Researcher: The target is a Regulator of ribonuclease activity B domain-containing protein from Microbulbifer hydrolyticus: MKLVEELMQAAEADTDVLRSLDSNGDRFSVPRDVDFLIRATSRENAEIIAGFVNDFSYGAANTQESDGQWSVLIIVHMPVTQPVILSVSGFMLCIARLFGAEYDGWGCIAAGKT

The starting design is a 92-residue minibinder: NEVRLSEKQQKVLQSFFSNPGSTFKQNGVKDSSFELFVRLAFKEILKDEGVEFKVEVSVVPSKTSPSGLQRRFRIKTLYKGEWREILVFYVN

A model of the two together, with the target as the first chain:
Amino acid sequence: MKLVEELMQAAEADTDVLRSLDSNGDRFSVPRDVDFLIRATSRENAEIIAGFVNDFSYGAANTQESDGQWSVLIIVHMPVTQPVILSVSGFMLCIARLFGAEYDGWGCIAAGKT
Amino acid sequence: NEVRLSEKQQKVLQSFFSNPGSTFKQNGVKDSSFELFVRLAFKEILKDEGVEFKVEVSVVPSKTSPSGLQRRFRIKTLYKGEWREILVFYVN
Repeated sequence: MKLVEELMQAAEADTDVLRSLDSNGDRFSVPRDVDFLIRATSRENAEIIAGFVNDFSYGAANTQESDGQWSVLIIVHMPVTQPVILSVSGFMLCIARLFGAEYDGWGCIAAGKT
Repeated sequence: NEVRLSEKQQKVLQSFFSNPGSTFKQNGVKDSSFELFVRLAFKEILKDEGVEFKVEVSVVPSKTSPSGLQRRFRIKTLYKGEWREILVFYVN
């Protein structure tokens, strides 16, 4: 079951991002805008993915294009406590796989630091 | 084809599905939307196993839910004419 293995690998990668945020003084419980990126196969694929996410009503998805590469940028205002971010990041990986796309990870500006 | 999840796989999937359900509900996601997501996710998880599956959702009592209720998700696969439960998880 490939998706299960991918979810485990994604959890390791997400934990590494959290370690980086922690080393920079981040307060995980402070909500911030978190960006999730899905690399789509075409404009139509990107529009279908964005539509699905927006209909799901969690975050806001927009299509974008750079150098012929279509993608979906999903912004969620959320904390990055480990259980929450691993759950949401895993959800985005599942969405990408459901539509034949590639999940490209997440990022945010550090929050709660002076 | 008989599908069996290892204890590690079960724990990963249980953790992955149980947390988002509460988070999504608190952020206005409909129960039906989350249930659809679960069905689609298991279609993808099981896509190469060559099996029929179903997701059974029931409302059951909960000590930890403010409403006193939670949803129980049972994932079953068909093996030799019988539905075999491969995973159970709960969402407040």

What does the site look like?

Modeller: It is largely nonpolar. Two binder helices cover the target's N-terminal Met1, Leu3, Val4, Leu7 and Met8, its aromatic Phe52, Phe56 and Tyr58, and a target helix bearing Ser87, Phe91, Cys94, Arg97 and Leu98. All structures and binding changes here are computed predictions, not measurements.

Researcher: The first round is Val60Ala, on a binder strand with no steady target contact. What happens?

Modeller: It ranks about level with the start, which stays the current lead. Alanine makes no steady contact either, so this side chain probably matters little to the interface.

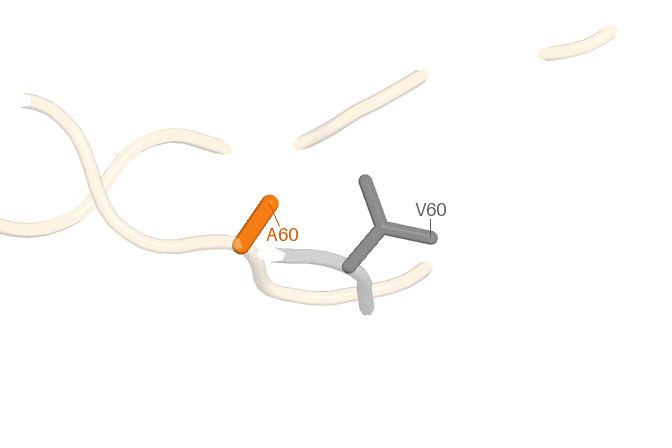
Val60Ala, with the old side chain gray and the new one orange; target residues, blue in close-ups, are too distant to appear. Here and below, any dashes link polar atoms that lie close in one sampled model; the text counts only contacts that most of the models share.

Researcher: What about Phe37Leu? On the binder's second helix, that ring rests against the target's Phe91, Cys94 and Ile95.

Modeller: Computed binding goes up, making this the current lead. Leucine meets the target's Tyr58, Phe91 and Ile95. Binder Phe17 and Pro20 also reach Phe91, and binder Phe16 gains a backbone hydrogen bond to target Ser87. A smaller nonpolar side chain may let the neighbouring helix settle closer.

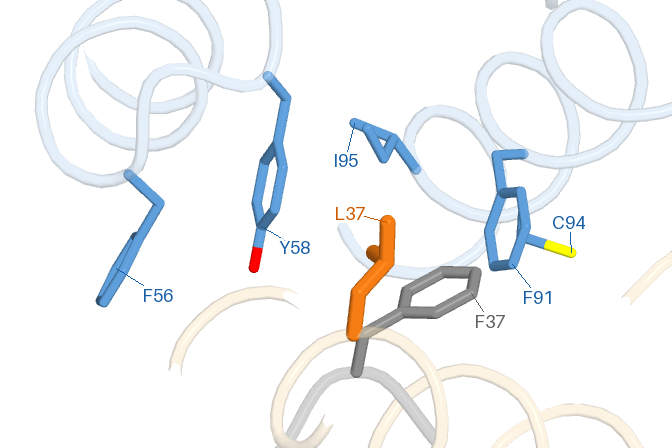
Phe37Leu beside target Phe56, Tyr58, Phe91, Cys94 and Ile95.

Researcher: Next is Pro20Leu + Ser33Ala. Pro20, in the first helix, touches target Ser87 and Phe91. Ser33, in the second, touches target Phe56 and has a backbone hydrogen bond to Tyr58.

Modeller: The pair brings a predicted gain, and both are carried forward. Leu20 adds target Val88 to its contacts, while Ala33 keeps the bond and adds packing against Tyr58. Some contacts elsewhere go, including binder Phe16's bond to Ser87. Both new residues suit helices and nonpolar surroundings, so either could be responsible.

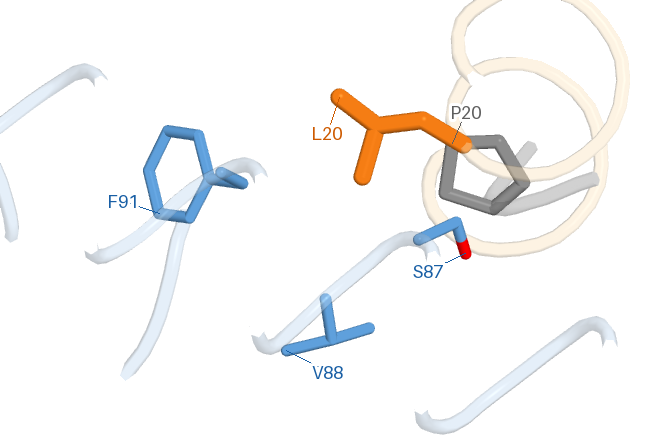
Pro20Leu with target Ser87, Val88 and Phe91.

Researcher: And Ala33Ile + Glu44Asp? Ala33 sits against target Phe56 and Tyr58, and Glu44, further along its helix, against target Leu3 and Arg97.

Modeller: This ranks worse than the current lead. Asp44 forms a salt bridge with Arg97 but leaves Leu3. Ile33 keeps Phe56 while losing both packing and the backbone bond to Tyr58. Its branched bulk may fit poorly there, though this round cannot separate the substitutions.

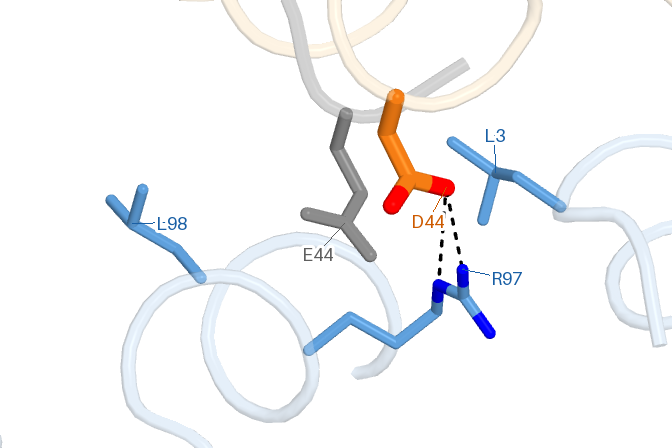
Glu44Asp with target Leu3, Arg97 and Leu98.

Researcher: Leu46Val changes a second-helix residue that only grazes target Met1. Does it matter?

Modeller: Computed binding is essentially unchanged, and the current lead stands. Valine has no lasting target contact, suggesting that the glancing touch contributes little.

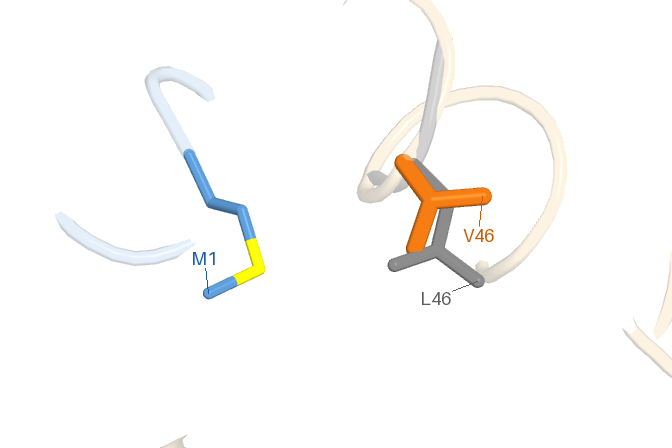
Leu46Val near target Met1.

Researcher: Binder Leu5, in the opening loop, lies against the same methionine. How does Leu5Arg fare?

Modeller: It scores far below the current lead. Arginine merely brushes target Met1 and Val4, while binder Val12 loses target Met8 and binder Phe16 loses target Cys94. Leucine probably secures this end of the interface through nonpolar packing that a flexible, charged side chain cannot supply.

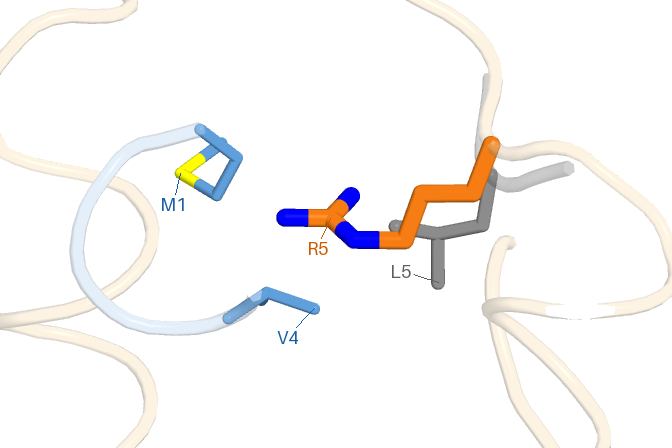
Leu5Arg with target Met1 and Val4.

Researcher: Consider Phe16Gln + Ile45Tyr. From the first helix, Phe16 contacts target Leu7, Ser87, Gly90, Phe91 and Cys94. From the second, Ile45 covers target Met1, Leu3 and Val4.

Modeller: That gives a predicted loss. Tyr45 keeps isoleucine's partners and extends to Leu7 and Cys94, but Gln16 holds only Ser87, through packing and a backbone hydrogen bond. Trading a well-surrounded ring for a polar amide plausibly costs more than tyrosine recovers, although tyrosine could contribute to the loss too.

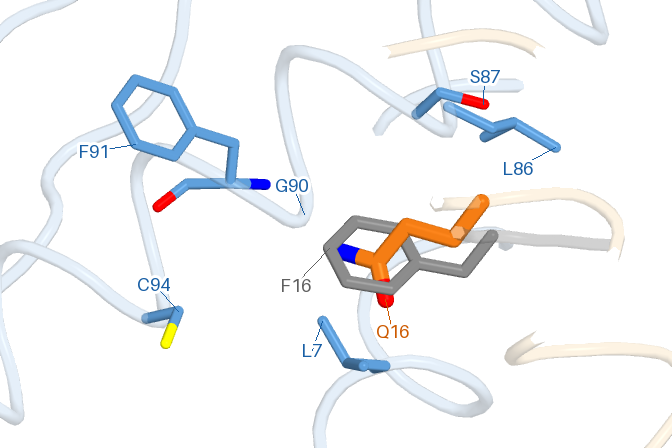
Phe16Gln among target Leu7, Ser87, Gly90, Phe91 and Cys94.

Researcher: What of Leu40Ala + Glu44Arg? Leu40, midway along the second helix, touches target Phe52 and Leu98, and Glu44 touches target Leu3 and Arg97.

Modeller: The variant ranks far worse. It has no reliable placement on the target, so new contacts cannot be read. Alanine removes nonpolar bulk, and arginine could repel Arg97; either might undermine the fit.

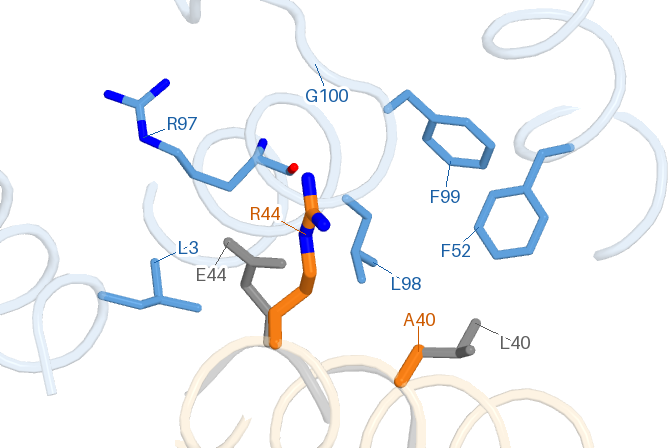
Leu40Ala + Glu44Arg laid onto the earlier design's pose, near target Leu3, Phe52, Arg97 and Leu98.

Researcher: Then Leu37Glu + Leu40Lys. In the current lead, Leu37 contacts target Phe91, with Leu40 against Phe52 and Leu98.

Modeller: Computed binding drops sharply, and the binder's position becomes uncertain. A likely reason is that both charged groups would have to shed water against a nonpolar surface, with little in return.

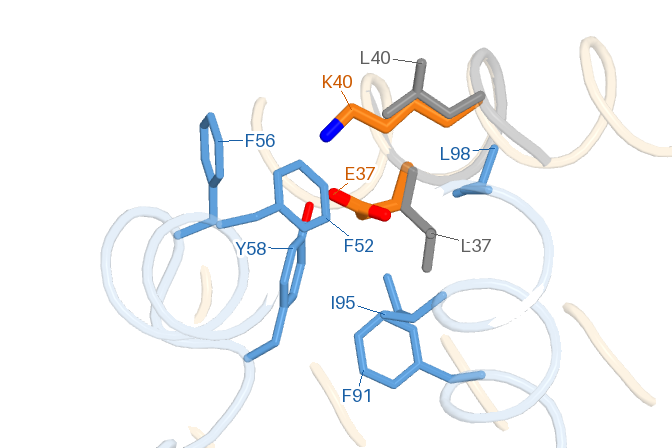
Leu37Glu + Leu40Lys superimposed on the earlier pose, with target Phe52, Phe91, Ile95 and Leu98.

Researcher: How about Leu36Ile + Glu49Trp? Leu36 meets target Phe56 from the second helix, and Glu49 meets target Met1 from the following loop.

Modeller: The predicted loss is large. Both new residues keep those partners, though binder Ile45 loses Met1. The contacts do not explain a drop this big or show which substitution causes it.

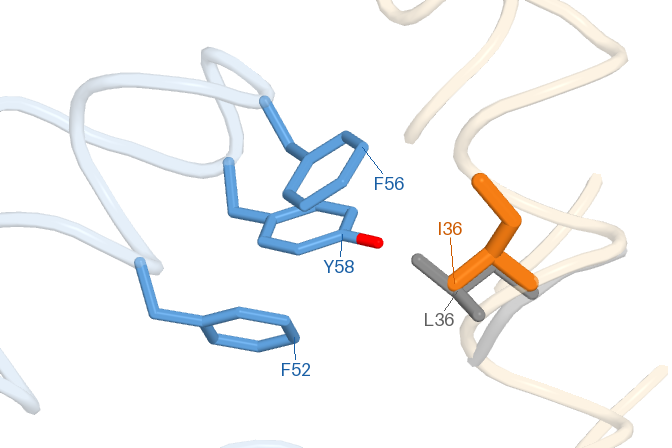
Leu36Ile beside target Phe52, Phe56 and Tyr58.

Researcher: Next comes Phe24Tyr + Glu44Ala. Phe24, in the first helix, lies against target Tyr58 and Phe91, and Glu44 against target Leu3 and Arg97.

Modeller: It scores below the current lead. Tyr24 keeps its packing and adds a hydrogen bond to Tyr58's backbone. Ala44 switches to target Cys94 and Leu98, while binder Phe16 loses target Leu7 and Cys94. New hydrogen bonds, here and elsewhere, apparently fail to offset the rearranged packing, but neither substitution is isolated.

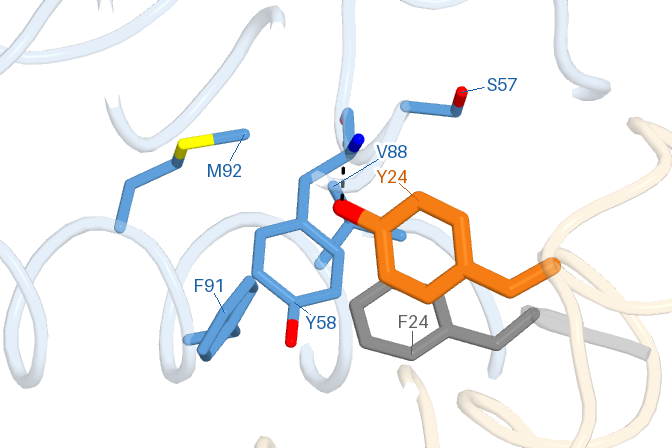
Phe24Tyr with target Ser57, Tyr58, Val88 and Phe91.

Researcher: And Phe24Leu + Ala33Ser? Both old residues touch target Tyr58, with Phe24 also on Phe91 and Ala33 on Phe56.

Modeller: This ranks far worse. Leu24 reaches only Tyr58, Ser33 keeps the backbone bond without the packing, and binder Leu20 loses target Val88. Earlier leads carried serine here, which casts suspicion on losing the ring, though both substitutions may cost something.

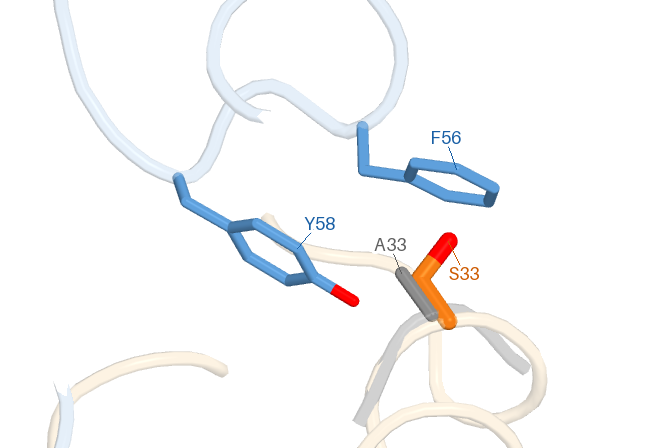
Ala33Ser with target Phe56 and Tyr58.

Researcher: What does Leu40Ile do alone, where leucine contacts target Phe52 and Leu98?

Modeller: Computed binding goes down steeply. Isoleucine retains both partners, but contacts shift elsewhere: binder Phe16 loses target Cys94, and packing on target Tyr58 passes from binder Ala33 to Leu37. Branching next to the backbone may disturb how the helix sits, although these shifts hardly account for the size of the loss.

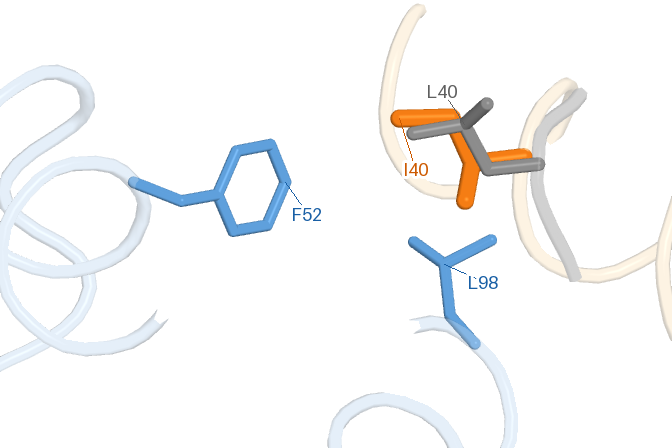
Leu40Ile with target Phe52 and Leu98.

Researcher: Now Val29Met + Ala33Phe. Val29, in the loop between the helices, touches target Tyr58, and Ala33 touches both Tyr58 and Phe56.

Modeller: The pair ranks worse. Both new side chains contact only Phe56, the backbone bond to Tyr58 disappears, and binder Leu36 loses Phe56. The resemblance to the Ile33 variant suggests limited room at position 33, though each case includes another substitution.

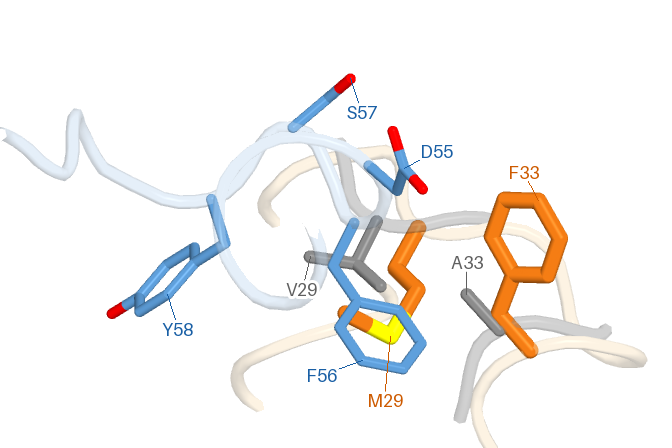
Val29Met + Ala33Phe near target Asp55, Phe56, Ser57 and Tyr58.

Researcher: What about Leu37Asp + Leu40Ile, replacing the leucines that face target Phe91, Phe52 and Leu98?

Modeller: There is a large predicted loss, with no dependable bound arrangement. Leu40Ile is already very costly alone, so aspartate's share is unknown, although a charge beside Phe91 is probably unfavourable.

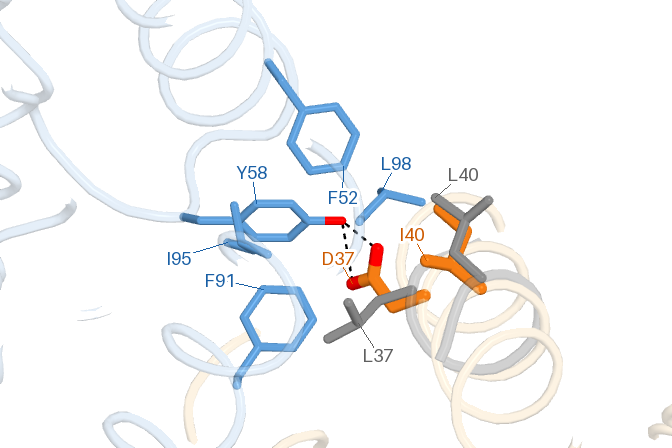
Leu37Asp + Leu40Ile overlaid on the earlier pose, with target Phe52, Tyr58, Phe91 and Leu98.

Researcher: Take Val3Thr + Glu44Asp. Val3 touches target Met1 from the opening loop, and Glu44 lies along target Leu3 and Arg97.

Modeller: It scores about the same, so neither is kept. Thr3 loses steady contact. Asp44 makes a salt bridge to Arg97, but binder Lys47 comes near that same positive charge, perhaps cancelling the benefit. This also points to Ala33Ile as the likelier cause of the loss in its pairing with Glu44Asp.

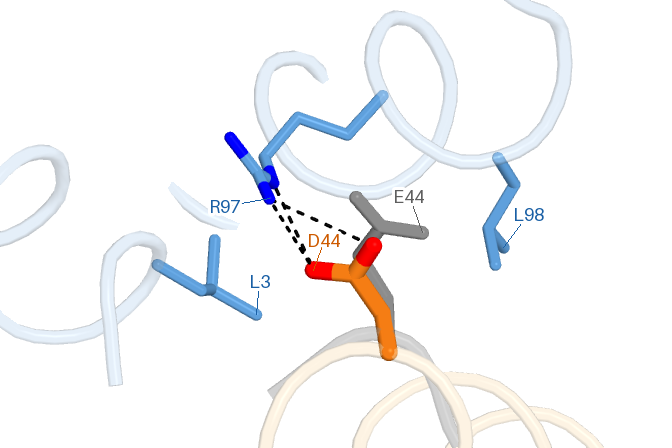
Glu44Asp beside target Leu3, Arg97 and Leu98.

Researcher: How does Val12Phe fare? That valine, in the first helix, contacts target Met8.

Modeller: It scores above the current lead and replaces it. Phenylalanine keeps Met8 and extends to target Leu7 and Ala11. Binder Phe16 loses target Phe91 and Cys94, but broader nonpolar coverage of the target's N-terminal helix seems to outweigh that.

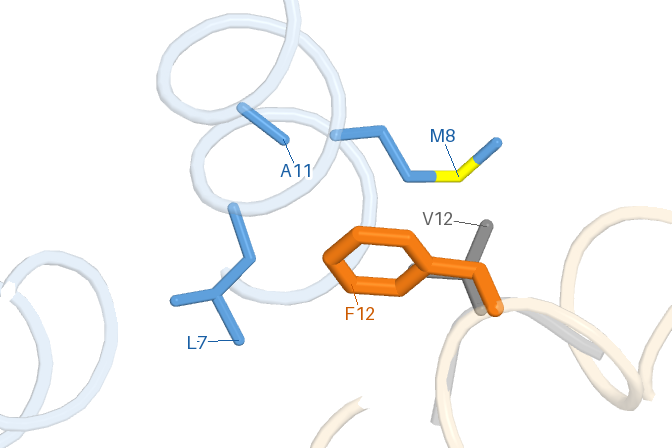
Val12Phe with target Leu7, Met8 and Ala11.

Researcher: Which design is best overall?

Modeller: The one carrying Val12Phe + Pro20Leu + Ser33Ala + Phe37Leu, which ranks far better than the start and has a confidently predicted interface: NEVRLSEKQQKFLQSFFSNLGSTFKQNGVKDSAFELLVRLAFKEILKDEGVEFKVEVSVVPSKTSPSGLQRRFRIKTLYKGEWREILVFYVN

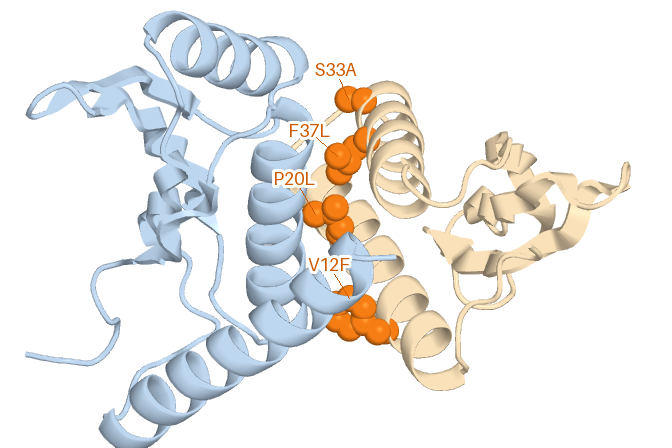
The final complex, with the target pale blue, the binder pale orange and side chains that differ from the start as orange spheres.

Researcher: So what does this target want from a binder?

Modeller: The predictions favor nonpolar side chains of well-matched shape. Against the target's N-terminal stretch, that means binder Leu5 and an aromatic ring at 12, accompanied by Ile45. Across the target's Ser87 to Leu98 helix and neighbouring aromatics, they favor leucine over phenylalanine at binder position 37 and over isoleucine at 40. Paired substitutions suggest, less firmly, phenylalanine at 16 and 24, leucine at 20 and 36, and a small alanine at 33 that preserves the backbone bond to target Tyr58.

They argue against arginine at binder position 5, and probably against charges at 37 and 40 or bulk at 33. Variants adding a salt bridge at 44 or a hydrogen bond at 24 bring no predicted gain, while trimming positions 46 and 60 makes little difference.